Scientist: The target is a winged helix-turn-helix domain-containing protein from Natronomonas salina, with the sequence: MSYLQVNTSIGMTDEWNNIGFIVSSRYRKIVIRELHENPSTPSQIAERADVSIANISNALSQLRENNCVELLVDEERRKGRVYGLTETGQAIWDDLEEKQLL

The starting minibinder is: DSALLESLMEMQRALIFFMAQFTDNLDAPDGPDDDGDDGDEAEKIGDAFYEFFQALSRLIEEALEAEEEEEEEEEEDD

Structure prediction before any mutation:
Amino acid sequence: MSYLQVNTSIGMTDEWNNIGFIVSSRYRKIVIRELHENPSTPSQIAERADVSIANISNALSQLRENNCVELLVDEERRKGRVYGLTETGQAIWDDLEEKQLL
Amino acid sequence: DSALLESLMEMQRALIFFMAQFTDNLDAPDGPDDDGDDGDEAEKIGDAFYEFFQALSRLIEEALEAEEEEEEEEEEDD
Repeated sequence: MSYLQVNTSIGMTDEWNNIGFIVSSRYRKIVIRELHENPSTPSQIAERADVSIANISNALSQLRENNCVELLVDEERRKGRVYGLTETGQAIWDDLEEKQLL
Repeated sequence: DSALLESLMEMQRALIFFMAQFTDNLDAPDGPDDDGDDGDEAEKIGDAFYEFFQALSRLIEEALEAEEEEEEEEEEDD
């Protein structure tokens, strides 16, 4: 099987848009960093970063809408909702690290 | 003209690095007005820079489209 060509010349703006989305928000940067290290609940992230859980929850919602994070447990669970990075979120983290934007 | 487009793209990249530094330095206040609202205001400022970034990105795209269209129609004579 040959490799799949995913190269799109217009896709270069999508990479920069993703980077801009993350680096423009302190809280989205915090969430991406914390989830890169360990899957975590909103409370765990807020406690480790010493910021409000409301800001973390908002950032998680924005990141989930953009497919950067995913819920790792049943969505019907009321407590202990653990999030992790998607493949997209991991790729963005790698790009940020490579560009020294962390 | 491709020189203009290249300049716009360089500006886009510079804005990315600025936003990253801005959000890294939110806790380095020069002082001021302690009111406990600094976090909310800084986040609004970050959002404004992101909106400008998005507008700049759209301008780049429109410039690319305009160049493609300009190359196209030939009107013929009777």

Colleague: All structures and changes in binding here are computed predictions, unconfirmed by measurement.

Scientist: The first candidate carries p.Asp34Glu, p.Glu61Tyr and p.Glu68Leu. Binder Asp34, in a loop, and Glu68, in helix 2, have no stable contacts, while Glu61 grazes target Thr13. Would these replacements strengthen the grip?

Colleague: Yes, predicted binding strengthens, and this becomes the parent. Tyr61 lies against target Thr13 and hydrogen-bonds to Asp14 and Asn17, Leu68 covers target Tyr3 and Val6, and Glu34 stays free. Both helix replacements plausibly suit their surroundings better than glutamate, though their shares can't be separated.

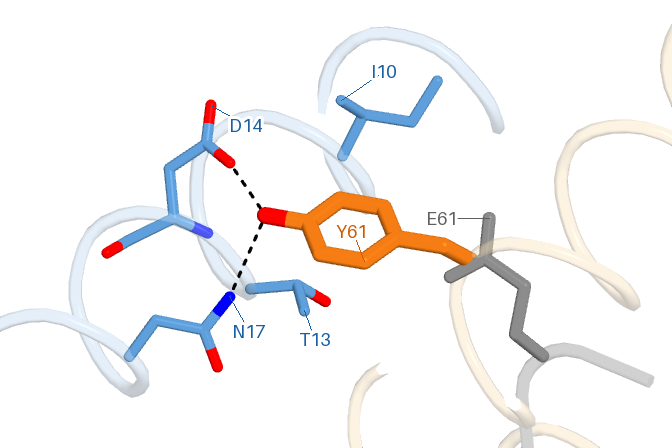
Binder p.Glu61Tyr beside target Ile10, Thr13, Asp14 and Asn17, with the old side chain gray, the new one orange and the target's residues blue. Only one of the repeated predictions is pictured each time, with dashes for its possible hydrogen bonds; only those that persist from model to model count as bonds in the text.

Scientist: Binder Arg13, in helix 1, rests against target Trp16. Briefly, p.Arg13Glu and binding?

Colleague: No real effect is predicted, so the parent stays. Glutamate touches Trp16 too, suggesting that this contact doesn't need a positive charge.

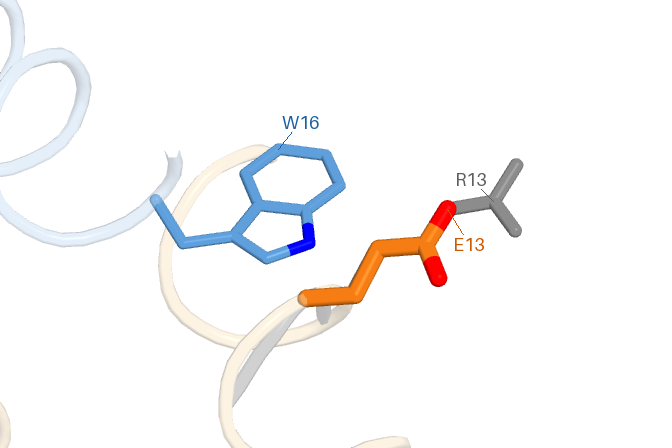
Binder p.Arg13Glu beside target Trp16.

Scientist: Binder Ala20, in helix 1, touches target Val23, and its backbone bonds to Lys29. Tyr61 has its new hydrogen bonds. Do p.Ala20Val and p.Tyr61Trp leave affinity intact?

Colleague: No, predicted affinity drops, and neither is kept. Val20 retains alanine's contacts and adds target Leu101, but the binder shifts, and Trp61 only brushes target Ile10 and Thr13. Losing tyrosine's hydrogen bonds is a likely cause.

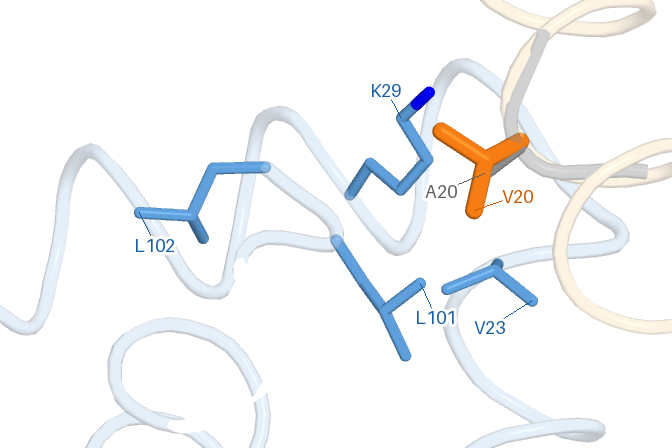
Binder p.Ala20Val beside target Val23, Lys29, Leu101 and Leu102.

Scientist: Binder Ala14, in helix 1, has no lasting contact, and Glu43, in helix 2, leans on target Tyr27. Would p.Ala14Ser with p.Glu43Ile tighten the hold?

Colleague: No, modelled binding stays roughly where it was, as does the parent. Neither new residue engages the target, so the Tyr27 contact seems dispensable.

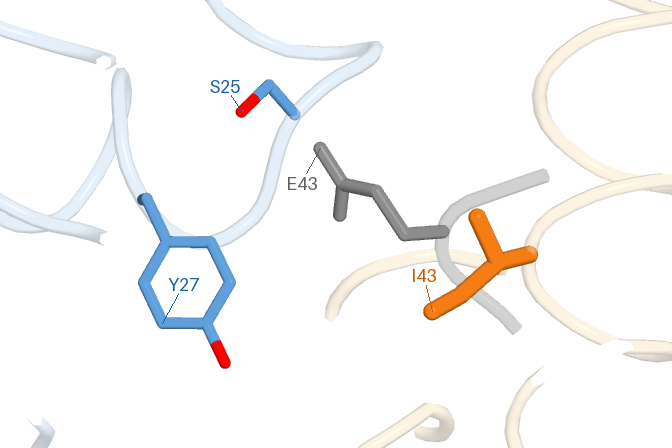
Binder p.Glu43Ile beside target Ser25 and Tyr27.

Scientist: Binder Leu26, at the end of helix 1, meets target Arg26, and Ile60, in helix 2, skims target Thr13. What do p.Leu26Ile and p.Ile60Leu do to binding?

Colleague: They are predicted to impair it and are dropped. Leu60 settles against Thr13, but Ile26 leaves Arg26, and binder Gln12 and Tyr61 lose their hydrogen bonds to target Asn17. Even a change in branching may disturb neighbouring bonds.

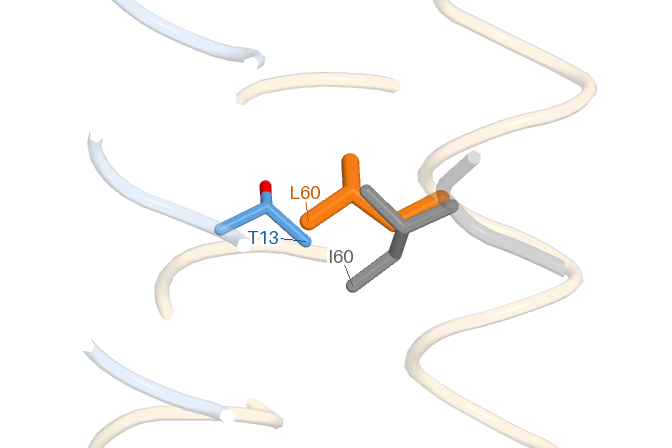
Binder p.Ile60Leu beside target Thr13.

Scientist: Next come p.Ile60Ser and p.Glu67Tyr, both in helix 2. Binder Ile60 lightly touches target Thr13, and Glu67 brushes target Met1 and Val6. Is affinity preserved?

Colleague: No, computed affinity falls, so the parent stands. Neither new side chain holds a contact, and the binder shifts. Serine may be too small to reach Thr13, but either replacement could be responsible.

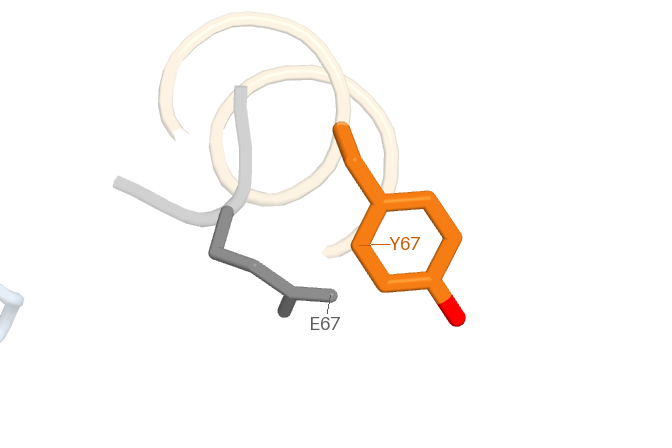
Binder p.Glu67Tyr, with the old binder laid onto the new pose and no target residue close enough to draw.

Scientist: Back to binder Ala20, against target Val23 and bonded to Lys29. Would p.Ala20Leu alone strengthen the grip?

Colleague: No, it weakens the predicted grip and is set aside. Leucine touches target Val23, Lys29 and Leu101, but the backbone bond disappears, as does binder Thr23's contact with target Ser25. It is probably too bulky for this close approach.

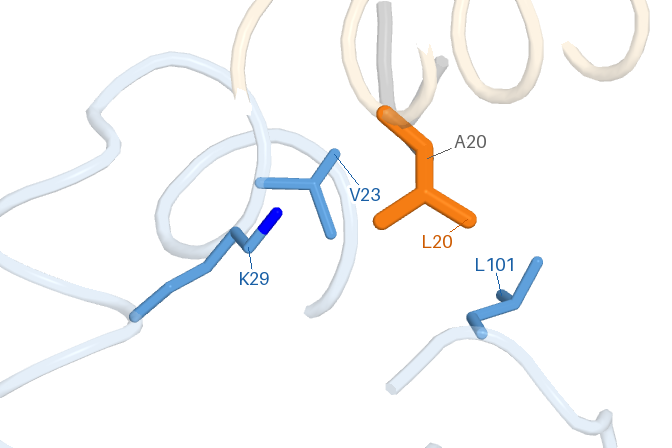
Binder p.Ala20Leu beside target Val23, Lys29 and Leu101.

Scientist: Binder Glu71, late in helix 2, sits against target Ser2. Briefly, p.Glu71Leu and binding?

Colleague: It improves predicted binding, giving a new parent. Leucine spans target Met1, Ser2 and Tyr3, while binder Glu67 gains contact with Met1 and Glu75 with Tyr3. The methionine and aromatic ring likely prefer a nonpolar partner to a carboxylate.

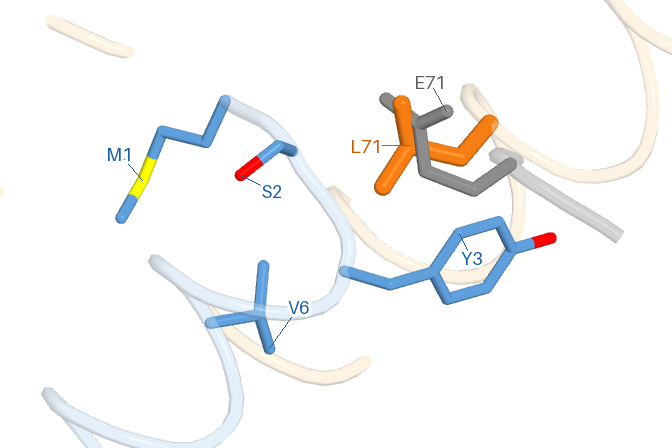
Binder p.Glu71Leu beside target Met1, Ser2, Tyr3 and Val6.

Scientist: Binder Ile60 and Tyr61 both contact target Thr13 now, and Tyr61 bonds to Asp14 and Asn17. Do p.Ile60Leu and p.Tyr61Phe leave affinity intact?

Colleague: No, predicted affinity drops sharply, and both are discarded. Leu60 still meets Thr13, and Phe61 lies against target Ile10, Thr13 and Asp14, but without a hydroxyl it loses those hydrogen bonds. That is a plausible cause, although Leu60 also appears in an earlier weaker candidate.

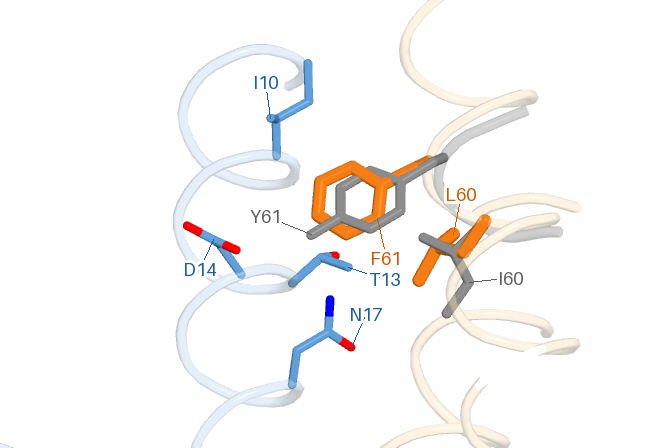
Binder p.Tyr61Phe and p.Ile60Leu beside target Ile10, Thr13, Asp14 and Asn17.

Scientist: Binder Asp27, in the loop, forms a salt bridge with target Arg26, and Ser57, in helix 2, hydrogen-bonds to target Asn17. Would p.Asp27Leu and p.Ser57Phe strengthen binding?

Colleague: No, the prediction is far worse, and the parent stays. The binder can't be placed reliably, so there are no new contacts to read. Both replacements remove polar partners, and phenylalanine may also crowd Asn17.

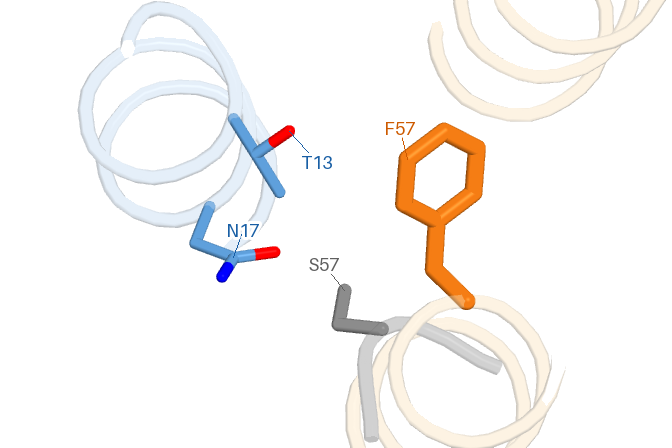
Binder p.Ser57Phe beside target Thr13 and Asn17.

Scientist: Binder Leu5, in helix 1, contacts target Met1, and Leu68 covers target Tyr3 and Val6. How do p.Leu5Ile and p.Leu68Gly affect binding?

Colleague: They severely impair it in the prediction, so neither is kept. Both new residues only graze their partners, and binder Tyr61 loses hold of target Thr13, Asp14 and Asn17. Glycine removes a nonpolar side chain and may loosen the helix, though its effect isn't isolated.

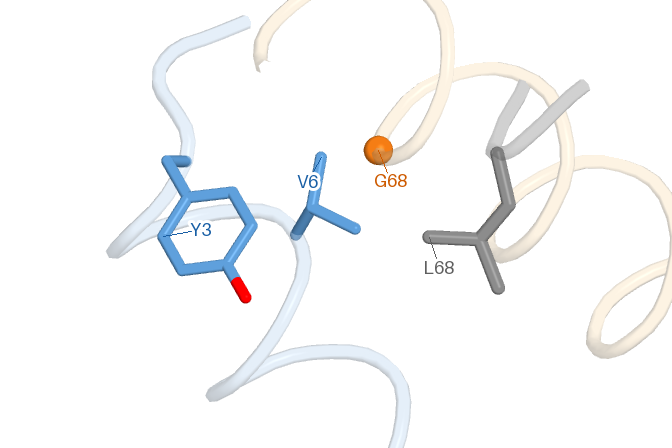
Binder p.Leu68Gly beside target Tyr3 and Val6.

Scientist: Binder Arg13 still rests on target Trp16. Does p.Arg13Glu leave affinity intact in this parent?

Colleague: Yes, predicted affinity is intact, and the parent is unchanged. Glutamate again keeps the contact, perhaps through the carbon stretch both side chains share.

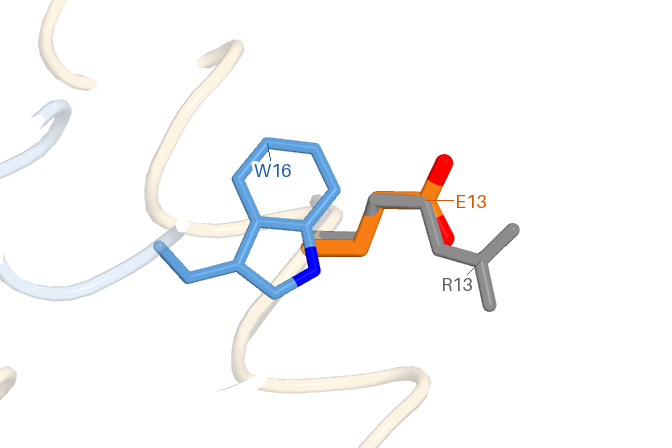
Binder p.Arg13Glu beside target Trp16.

Scientist: Binder Glu72, in helix 2, just reaches target Tyr3. Would p.Glu72Ala improve the grip?

Colleague: No, expected binding is about the same, and it isn't adopted. Ala72 bonds to Tyr3 through its backbone, so the glutamate side chain seems to add little.

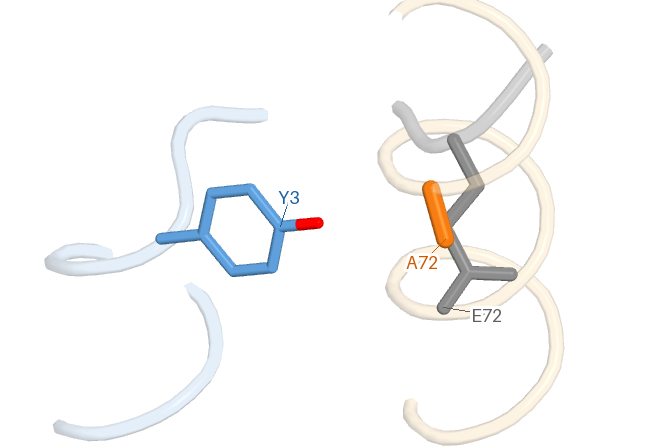
Binder p.Glu72Ala beside target Tyr3.

Scientist: Now p.Arg13Glu comes with p.Phe53Leu. Binder Arg13 touches target Trp16, and Phe53, in helix 2, lies against target Asn17 and Gly20. What happens to binding?

Colleague: Predicted binding improves, and both enter the parent. Glu13 keeps its contact, while Leu53 only skims target Trp16, Asn17 and Gly20. Elsewhere, binder Ile16 gains target Ile19, and Glu43 bonds to the target's Arg26 backbone, though other contacts fade. Since p.Arg13Glu alone is neutral, leucine probably makes the difference, perhaps by easing crowding.

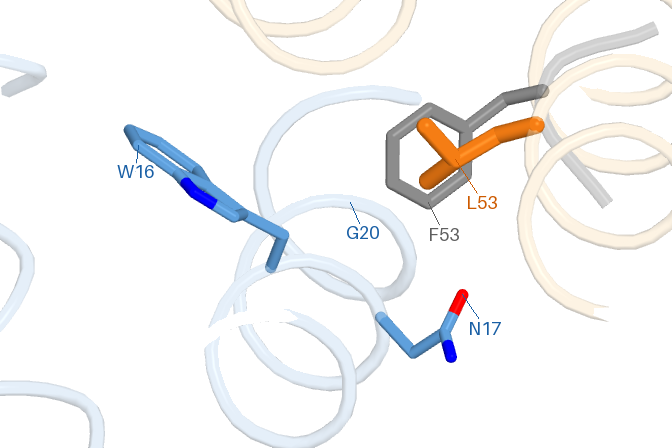
Binder p.Phe53Leu beside target Trp16, Asn17 and Gly20.

Scientist: Binder Asp30, in the loop, hydrogen-bonds to target Asn55 and the backbone of Ser52. Does p.Asp30Ser preserve affinity?

Colleague: Yes, modelled affinity holds, and we keep the same parent. Serine makes no lasting contact, so those loop bonds apparently contribute little.

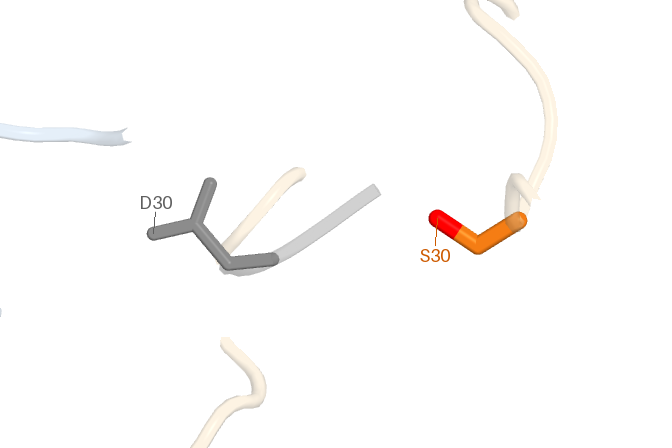
Binder p.Asp30Ser, with the old binder laid onto the new pose and no target residue close enough to draw.

Scientist: Binder Glu67 lies against target Met1. Would p.Glu67Ile strengthen the hold?

Colleague: No, the predicted hold weakens, so glutamate stays. Isoleucine still touches Met1, but helix 1 loses contacts with target Ile19 and Ser25, along with Ala20's bond to target Lys29. The local contacts don't explain those distant losses.

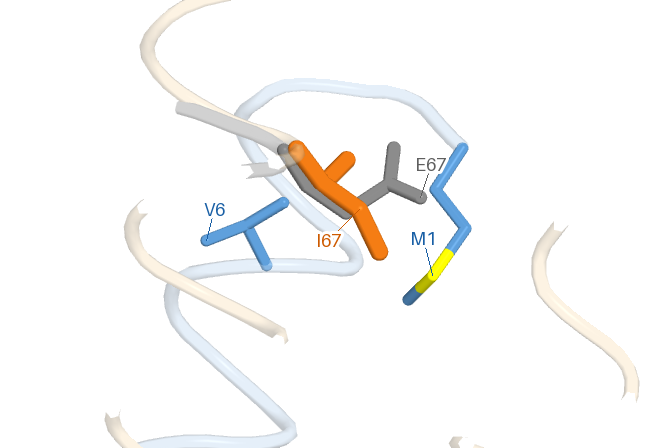
Binder p.Glu67Ile beside target Met1 and Val6.

Scientist: Binder Glu13 sits against target Trp16. Briefly, p.Glu13Lys and binding?

Colleague: No effect to speak of is predicted, and Glu13 remains. Lysine meets Trp16 as arginine and glutamate do, so a long side chain of either charge seems to serve.

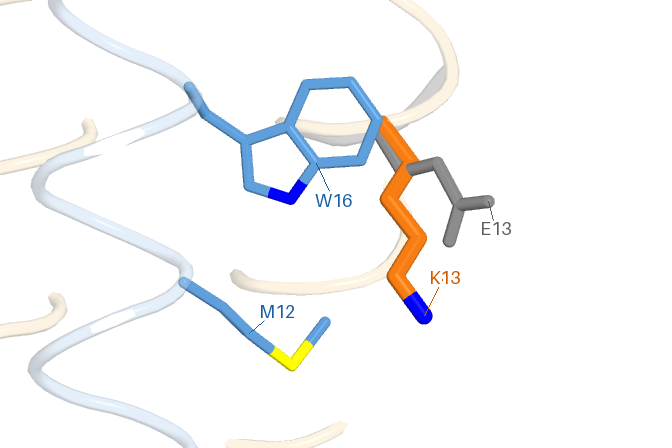
Binder p.Glu13Lys beside target Met12 and Trp16.

Scientist: Binder Asp1, at the chain's start, has no stable contact, and Ala20 still engages target Val23 and Lys29. Do p.Asp1Met and p.Ala20Val leave affinity intact?

Colleague: Yes, computed affinity is intact, with no change of parent. The new methionine touches the target's own Met1, while Val20 adds target Leu101 but loses the Lys29 bond. Valine may be tolerable where leucine is too large, or the two replacements may offset each other.

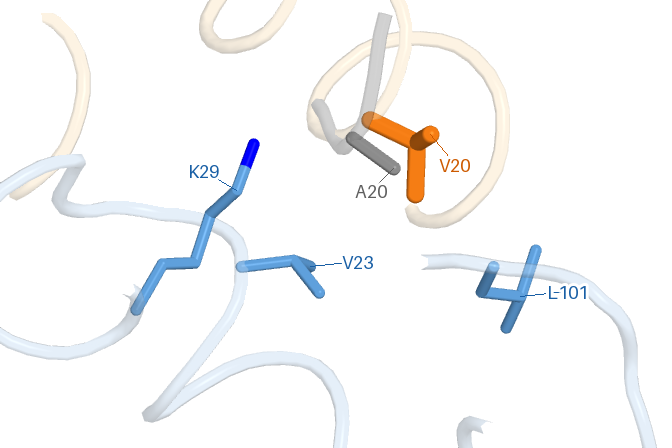
Binder p.Ala20Val beside target Val23, Lys29 and Leu101.

Scientist: Binder Ile16, in helix 1, contacts target Trp16 and Ile19. Would p.Ile16Val strengthen the grip?

Colleague: Yes, predicted binding strengthens, and valine is carried forward. It keeps both contacts, while binder Gln12 gains target Thr13 and Phe17 gains target Trp16. The shorter side chain may let its neighbours settle closer.

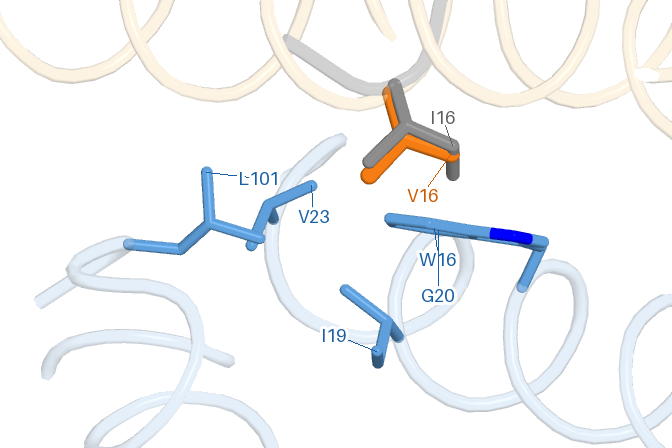
Binder p.Ile16Val beside target Trp16, Ile19, Gly20, Val23 and Leu101.

Scientist: Which design is best overall?

Colleague: That last candidate, which is predicted to bind far better than the start, with a confidently modelled interface. It carries p.Arg13Glu, p.Ile16Val, p.Asp34Glu, p.Phe53Leu, p.Glu61Tyr, p.Glu68Leu and p.Glu71Leu, and reads: DSALLESLMEMQEALVFFMAQFTDNLDAPDGPDEDGDDGDEAEKIGDAFYEFLQALSRLIYEALEAELEELEEEEEDD

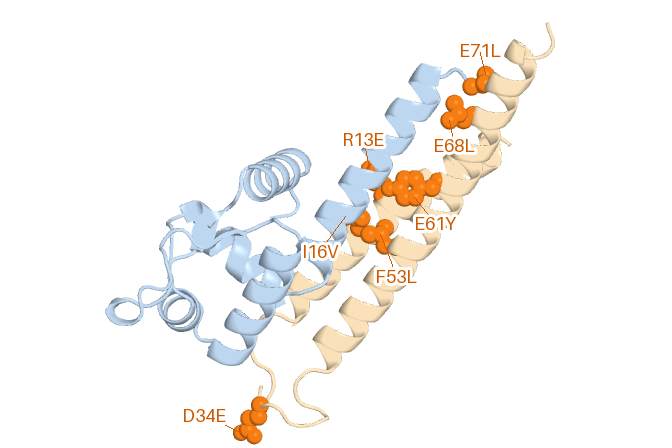
The whole final complex, with the target pale blue, the binder pale orange and the side chains that differ from the start as orange spheres.

Scientist: So what does this target want from a binder?

Colleague: The predictions favor nonpolar cover for the target's N-terminal stretch, from Met1 to Ile10, supplied by binder leucines at 5, 64, 68 and 71. Further along, they favor polar partners: binder Tyr61 bonding to target Asp14, and Ser57 to Asn17, although those positions only ever change alongside others.

Around target Trp16 to Val23, modest size is favored, with valine at binder position 16, alanine at 20 and probably leucine at 53. Binder Thr23 and Asp24 hold target Lys29 through a hydrogen bond and a salt bridge, though neither is varied. Binder position 13 accepts either charge, and the side chains at 30 and 72 seem to matter little.

The predictions argue against leucine at binder position 20 and isoleucine at 67. On the less certain evidence of paired replacements, they also argue against losing the hydroxyl at 61, replacing Ile60, putting glycine at 68, or swapping the polar residues at 27 and 57 for large nonpolar ones.